A lone tryptophan sat on one flank of the site examined here on the phosphohistidine phosphatase SixA, from unclassified Zetaproteobacteria. Nearby lay two arginines and an exposed strand, with a pair of phenylalanines at one end.

Target sequence: MHVYLVQHGEALSSEENPARPLSAKGEENVRRMGDFLYKHSRLVVPEVLHSGKERTAQTAAILAGCHNAFFVAAASGLKPADDPALWALRLEARSEDVMLVGHLPHLQRLAGLLLCNDEALPLIRFRNACVVCLERDEARAWHIKWMMTPELLPD

Starting minibinder of 89 residues: SEEFTFDTREDAFNFSRSVMADFLRMLGQNPSDARMAFRSLKETFEPDLSEPVTATANLGGKVLTFRIYEDDDGKIVVLVEIRDADDSN

Folding the sequences together gives this model.
């Protein structure tokens, strides 16, 4: 089983726009990431869930469009300050792949909780529009399978 | 698109679940094969609905969209739309 942890693309400041949608650069980097992952790995994730914030919803919609994902929705427990234990429990009950589009520090805490049972460990340095693939093996242990960041993508 | 209003989140979810099941059957899918998506749909009704939230299913060139919020009277509103996936408006 795989979970794909995604930090939303670069967003406008609240002064620029209170809803904080993606910047033009943020949209482009998310689209480049989604196109790359589909083109080179045939990444297809059936469900793409986000926090409900404009920046995560836009990121989710772009990535889901690149992979023709079956289901895209807001889900509870993905906001920046939410307790990562909720999604750790939900993922334990899941057998199908899912993409989670969220924020820091929540994504960092969730990754630490899954990988080392310690949400305080800063194991992964997330970046805007990065995608981290975590894999759960048959022993139900989580591993980092790969991480991709926009600065590594071809022009 | 059509608007539907419910007294409770449970009724709004049960309606939305039946709409998604009908969408899947219309496209030749057994709803039991999409169990995770139905659980994910239920989780969409769990957050604070004072701001609208969206859930979208994309299958067979068709897109089913739910837009869900709580109105000023405390009623749960579900907007339902089905459209072609290649419709770029």
């Amino acid at each position: 089983m795989h979970v794909y942890l995604v930090q939303h693309g670069e967003a406008l400041s609240s002064e620029e726009n209170p809803a904080r949608p993606l910047s033009a650069k943020g949209e482009e980097n998310v689209r480049r990431m989604g196109d790359f992952l589909y083109k080179h790995s045939r990444l297809v994730v059936p469900e793409v869930l986000h926090s409900g914030k404009e920046r995560t919803a836009q990121t989710a919609a772009i990535l889901a469009g690149c992979h023709n994902a079956f289901f895209v929705a807001a889900a509870s427990g993905l906001k920046p300050a939410d307790d990562p234990a909720l999604w750790a429990l939900r993922l334990e009950a899941r057998s199908e792949d899912v993409m989670l589009v969220g924020h820091l520090p929540h994504l960092q805490r969730l990754a630490g909780l899954l990988l080392c049972n310690d949400e305080a460990l800063p194991l992964i340095r997330f970046r805007n529009a990065c995608v981290v693939c975590l894999e759960r093996d048959e022993a139900r242990a989580w591993h980092i399978k790969w991480m991709m960041t926009p600065e590594l993508l071809p022009d | 698109s059509e608007e539907f209003t419910f007294d409770t989140r449970e009724d709004a979810f049960n309606f939305s679940r039946s709409v998604m099941a009908d969408f899947l059957r219309m496209l030749g899918q057994n709803p039991s094969d999409a169990r995770m998506a139905f659980r994910s749909l239920k989780e969409t009704f769990e957050p604070d609905l004072s701001e609208p939230v969206t859930a979208t299913a994309n299958l067979g060139g068709k897109v089913l969209t739910f837009r869900i919020y709580e109105d000023d009277d405390g009623k749960i509103v579900v907007l339902v739309e089905i459209r072609d996936a290649d419709d770029s408006n």

Every structure and every binding outcome below was computed rather than measured experimentally.

Initially, the binder's second strand paired through backbone hydrogen bonds with target Phe70, Val72 and Ala74. Its first helix covered target Phe70 and Phe71, while its second stretched across to target Glu47, Arg90 and Arg94. Each variant was compared with the best design at that point, termed the parent sequence.

## Variant 1: positions 43 and 58

The first substitutions in the binder were glutamate 43 to asparagine and asparagine 58 to alanine. Binder Glu43 had formed a salt bridge with target Arg90, and binder Asn58 had hydrogen-bonded to target Asn68 and Phe70. The calculation strongly disfavored the pair and found no reliable complex. Removing either polar side-chain contact could have been responsible.

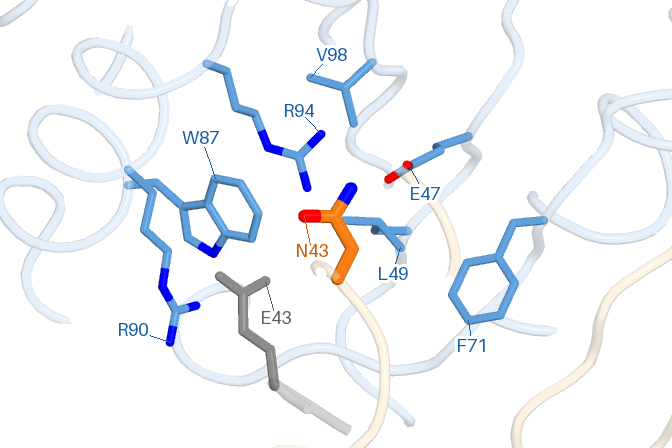
Glutamate 43 (gray) to asparagine (orange), overlaid on the parent pose, with target residues including Trp87 and Arg90 in blue. Each close-up shows one of several predicted models, with close polar atoms joined by dashes; some don't hold up in repeat predictions, and the text doesn't count them.

## Variant 2: positions 37 and 53

Alanine 37 to asparagine was combined with valine 53 to isoleucine. The alanine had touched target Phe70 and bonded through its backbone to target Glu47, while the valine rested on target Ala74. A large predicted loss followed, with no dependable placement of the binder. One or both larger side chains may have crowded the interface.

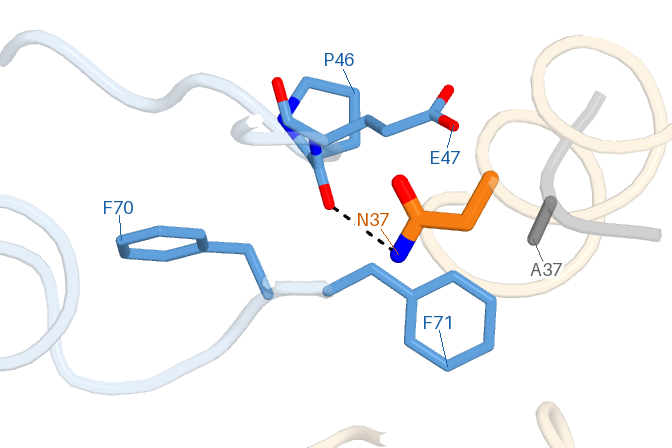
Alanine 37 to asparagine, beside target Glu47, Phe70 and Phe71.

## Variant 3: positions 36 and 58

This variant changed methionine 36 to tyrosine and asparagine 58 to arginine. The methionine, on the second helix, had lain against target Glu47 and Glu96, and the asparagine had bonded to target Asn68 and Phe70. The combination was favored by the calculation and became the parent sequence.

The tyrosine kept the methionine's partners and added target Pro46. The arginine leaned on target Asn68 and retained the backbone bond to Phe70. Both plausibly buried more surface, although their contributions were not separated.

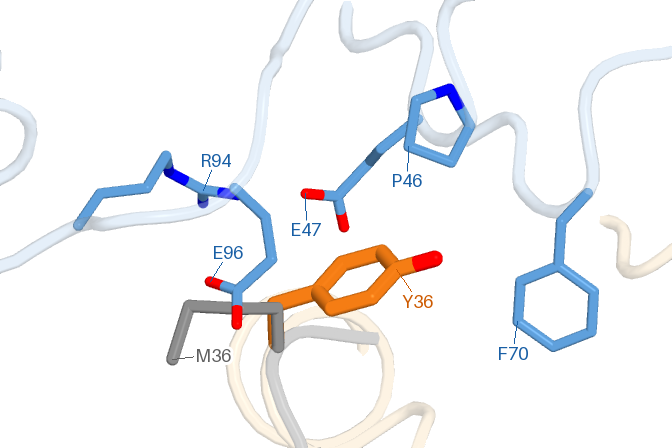
Methionine 36 to tyrosine, near target Pro46, Glu47 and Glu96.

## Variant 4: positions 33 and 43

The second helix received aspartate 33 to asparagine and glutamate 43 to methionine. The aspartate had no persistent target contact, whereas the glutamate paired with target Arg90. The result was a predicted gain, and both substitutions were carried forward.

Binder Asn33 remained without a steady partner, but Met43 lay against target Ala75, Trp87 and Arg90, and binder Glu46 gained a hydrogen bond to target Ser76. A flexible nonpolar chain probably suited the tryptophan ring and the arginine's aliphatic stem.

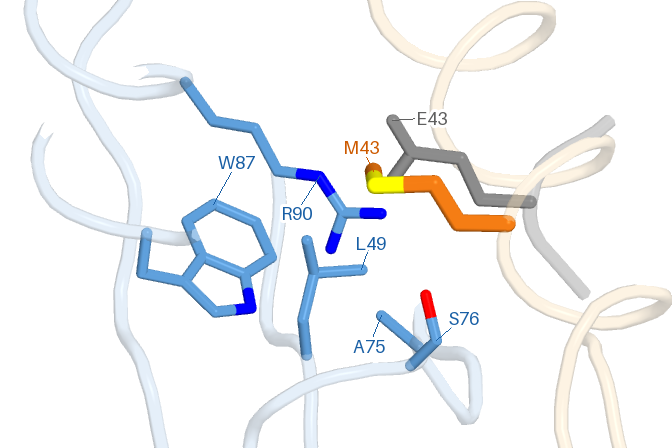
Glutamate 43 to methionine, among target Ala75, Trp87 and Arg90.

## Variant 5: position 43

Changing methionine 43 to glutamate returned a charge to the position facing target Ala75, Trp87 and Arg90. The calculation heavily disfavored this, and no credible complex emerged. With binder Asn33 still present, the result pointed to methionine as the source of the preceding gain. The contacts did not explain why glutamate had been tolerated earlier.

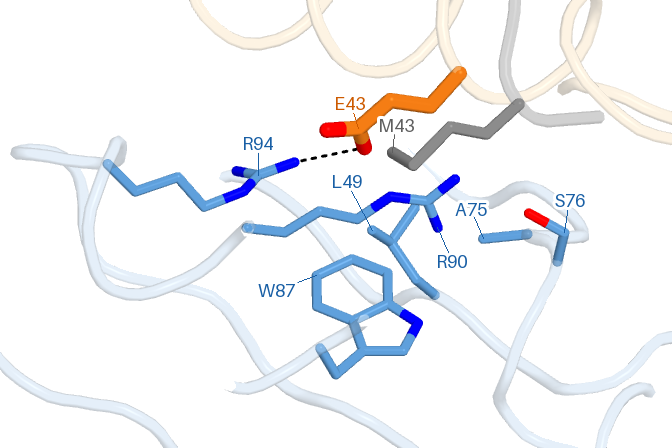
Methionine 43 to glutamate, near target Trp87, Arg90 and Arg94.

## Variant 6: positions 43 and 58

Here methionine 43 to glutamate was paired with arginine 58 to threonine, altering the residue against target Trp87 and one bonded to the backbone of target Phe70. The predicted loss was large, and the binder's position became uncertain. Since the glutamate alone had done as much, the threonine's effect could not be judged.

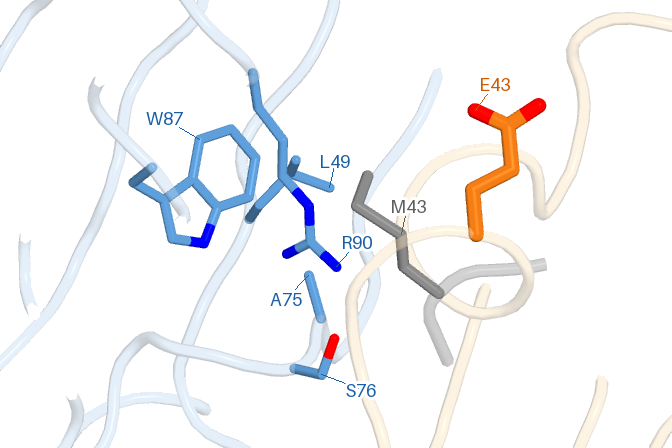
Methionine 43 to glutamate, superimposed on the parent pose beside target Ala75, Trp87 and Arg90.

## Variant 7: position 47

In the loop after the second helix, proline 47 to valine replaced a residue that only grazed target Ser76. The calculation strongly favored this variant, which became the parent sequence.

The valine settled against target Ala74 and Ala75. Binder Tyr36 and Arg58 picked up contacts with target Arg94 and Asn68, respectively. Binder Arg39 no longer lay close to the like charge of target Arg94, although binder Ala57 lost contact with target Phe70. Removing the proline ring may have freed the loop to lay a branched side chain over the alanines.

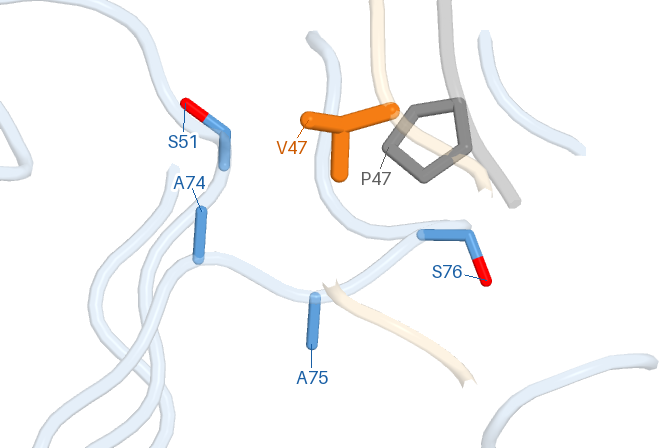
Proline 47 to valine, beside target Ala74, Ala75 and Ser76.

## Variant 8: positions 43 and 56

Methionine 43 to threonine accompanied threonine 56 to methionine. Binder Met43 had contacted target Ala75, Trp87 and Arg90 and shared a backbone bond with Ser76, while binder Thr56 paired with target Val72. Together the changes produced a large predicted loss.

The binder shifted, leaving Thr43 without a steady partner and Met56 bonded to the backbone of target Phe70 instead. Binder Glu46 also lost its bond to target Ser76. Threonine was perhaps too short for the tryptophan patch, but the altered strand pairing may have mattered too.

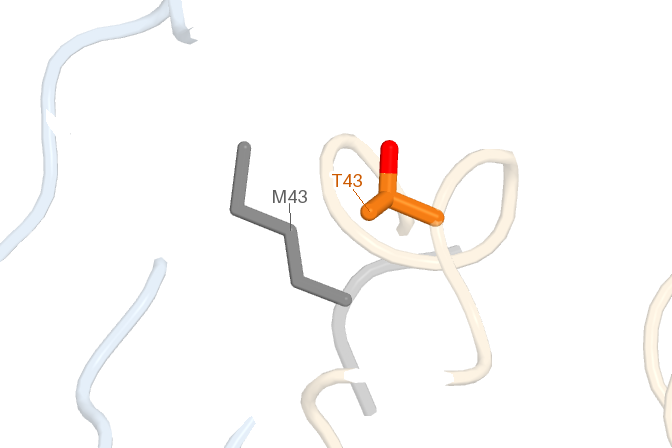
Methionine 43 to threonine, with the parent binder overlaid on the new pose and no target residue near enough to draw.

## Variant 9: positions 36 and 57

Next came tyrosine 36 to phenylalanine and alanine 57 to glutamate. The tyrosine had contacted target Arg94 and Glu96 and hydrogen-bonded to Ser95, and the alanine lay on target Phe71. This variant was sharply disfavored by the calculation and yielded no trustworthy pose. Deleting the hydroxyl, pressing a charge against an aromatic ring, or both could account for that.

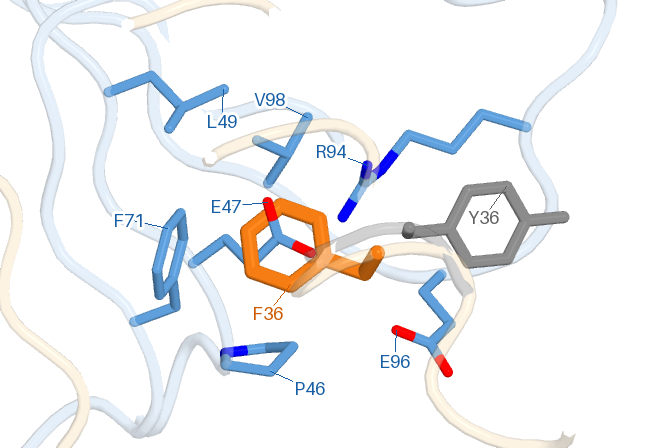
Tyrosine 36 to phenylalanine, placed on the parent pose near target Glu47, Arg94 and Glu96.

## Variant 10: position 58

Arginine 58 to alanine shortened a strand residue that touched target Asn68 and paired with target Phe70. A large predicted loss resulted, with no reliable placement on the target. Because alanine can form the same backbone bond, the side chain evidently mattered, perhaps by steadying this end of the strand.

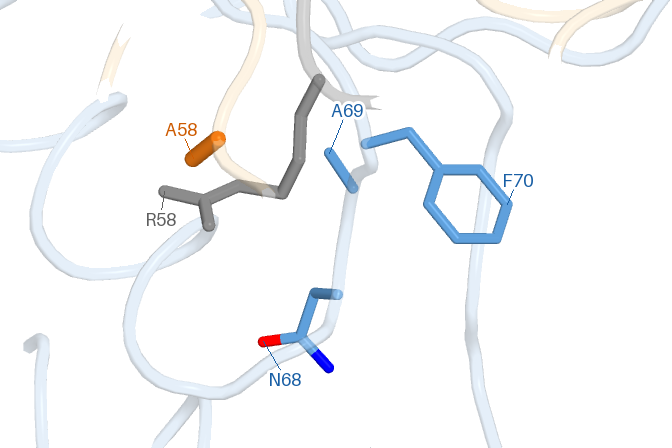
Arginine 58 to alanine, beside target Asn68, Ala69 and Phe70.

## Variant 11: position 40

Serine 40 to phenylalanine altered a helix residue that hydrogen-bonded to target Glu47 and lay against Leu49 and Phe71. The calculation strongly disfavored it and could not place the binder with confidence. The ring probably found too little room, and it could not supply the hydroxyl's bond.

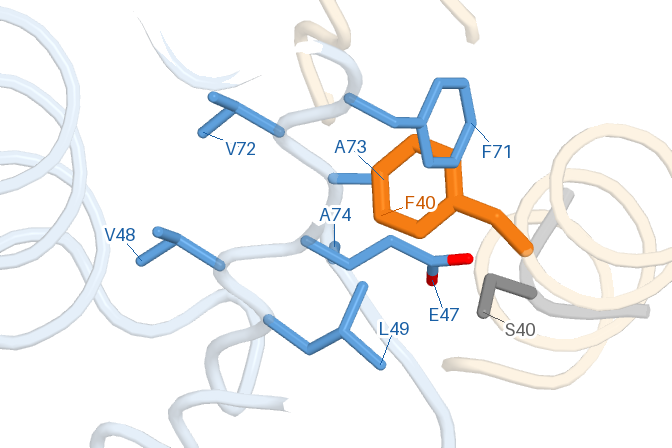
Serine 40 to phenylalanine, overlaid on the parent pose among target Glu47, Leu49 and Phe71.

## Variant 12: position 53

Valine 53 to phenylalanine enlarged the strand residue resting on target Ala74. The outcome was a large predicted loss, without a convincing complex. An aromatic ring may have been difficult to accommodate beside the paired strands.

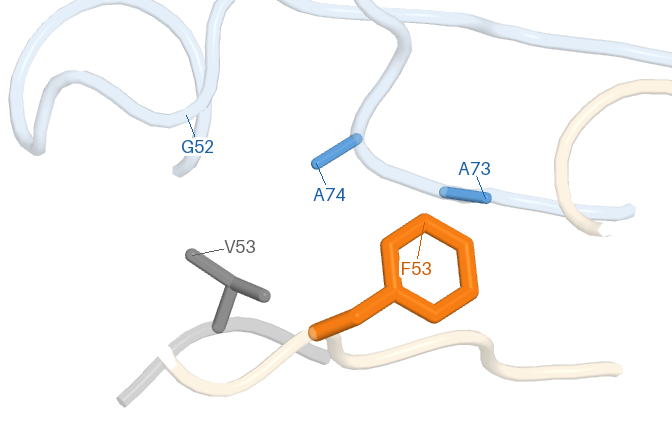
Valine 53 to phenylalanine, near target Gly52, Ala73 and Ala74.

## Variant 13: positions 43 and 53

Methionine 43 to phenylalanine, at the target's Trp87 patch, was combined with valine 53 to phenylalanine, over target Ala74. The pair was strongly disfavored by the calculation. Yet binder Phe43 retained all the methionine's partners, and binder Phe53 touched target Gly52 as well as Ala74, so the contacts offered no explanation. As Phe53 was already costly alone, the loss could not be assigned to Phe43.

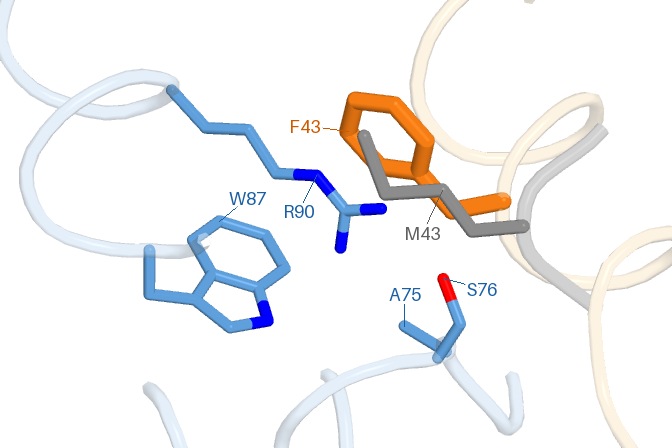
Methionine 43 to phenylalanine, among target Ala75, Ser76, Trp87 and Arg90.

## Variant 14: positions 20 and 24

On the first helix, methionine 20 to leucine and leucine 24 to serine replaced residues covering target Phe71 and Phe70, respectively. They brought a predicted loss, milder than the earlier ones. Both new side chains merely brushed those rings, and binder Ala34 also lost contact with target Phe70. Poorer burial of the aromatic pair was the likely cause.

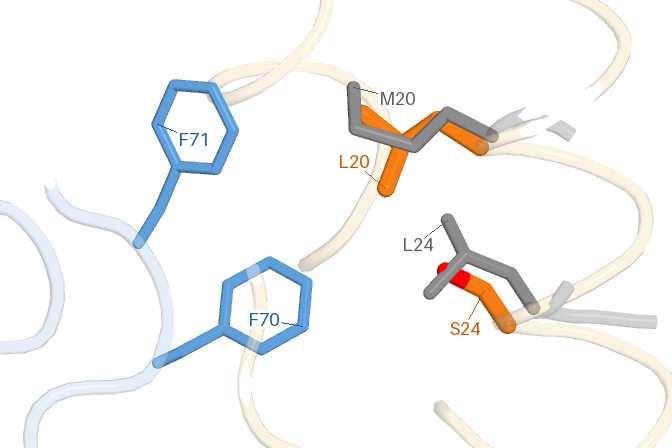
Methionine 20 to leucine and leucine 24 to serine, beside target Phe70 and Phe71.

## Variant 15: position 46

Glutamate 46 to leucine changed a residue at the end of the second helix that hydrogen-bonded to target Ser76 and formed a salt bridge with Arg90. It was heavily disfavored by the calculation. The leucine made no lasting contact, binder Met43 lost its backbone bond to target Ser76, and binder Arg39 again approached target Arg94. The carboxylate thus appeared to anchor this end of the helix.

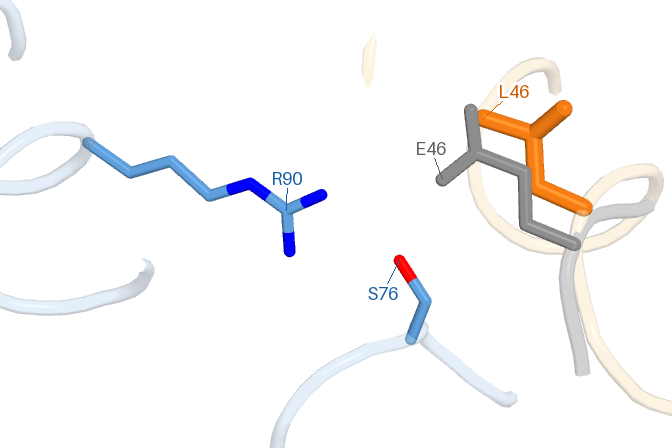
Glutamate 46 to leucine, near target Ser76 and Arg90.

## Variant 16: positions 43 and 55

Methionine 43 to alanine was paired with alanine 55 to valine. The methionine had covered target Ala75, Trp87 and Arg90, and the strand alanine lay on target Phe71 and Ala73. The predicted loss was large.

Binder Ala43 only skimmed target Ala74, Ala75 and Ser76. Binder Val55 kept the alanine's partners, but its neighbor Thr54 lost the backbone bond to target Ala74. An uncovered tryptophan patch and a crowded strand were both plausible causes.

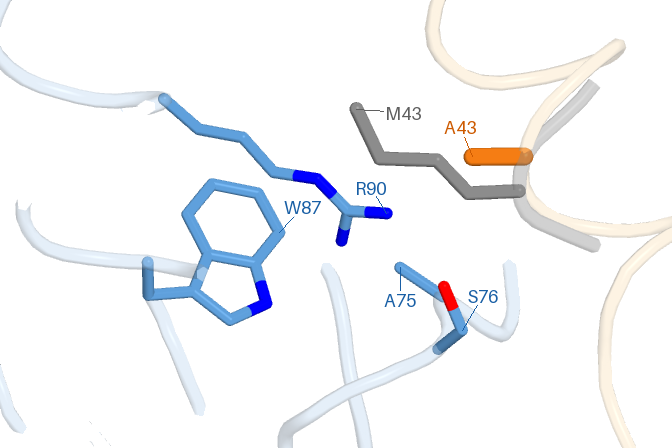
Methionine 43 to alanine, beside target Ala75, Ser76, Trp87 and Arg90.

## The resulting design

Variant 7 was the best overall, a large predicted gain over the starting design. It carried aspartate 33 to asparagine, methionine 36 to tyrosine, glutamate 43 to methionine, proline 47 to valine and asparagine 58 to arginine.

Final sequence: SEEFTFDTREDAFNFSRSVMADFLRMLGQNPSNARYAFRSLKMTFEVDLSEPVTATARLGGKVLTFRIYEDDDGKIVVLVEIRDADDSN

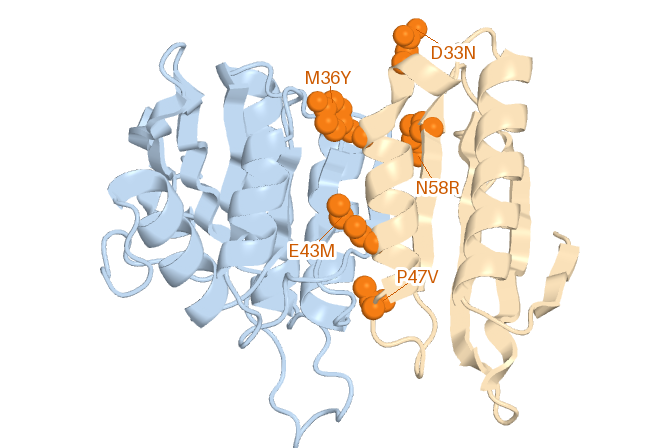
The final complex, with the target pale blue, the binder pale orange and the substituted side chains as orange spheres.

The predictions favored a binder whose residues 54, 56 and 58 paired by backbone with target Ala74, Val72 and Phe70. Nonpolar side chains surrounded this pairing: binder Met43 against target Trp87, Val47 over target Ala74 and Ala75, and Met20 and Leu24 on the target's phenylalanines. Polar groups were preferred at binder Glu46, facing target Ser76 and Arg90, and at the small Ser40, facing target Glu47. Arginine was favored over alanine at binder position 58, whereas support for Tyr36 came only from paired substitutions.

The calculations argued against short or acidic side chains at binder position 43, aromatic bulk at 40 or 53, and a nonpolar replacement for Glu46. More tentatively, they favored keeping binder positions 37, 55 and 57 small and uncharged where they met target Phe70 and Phe71.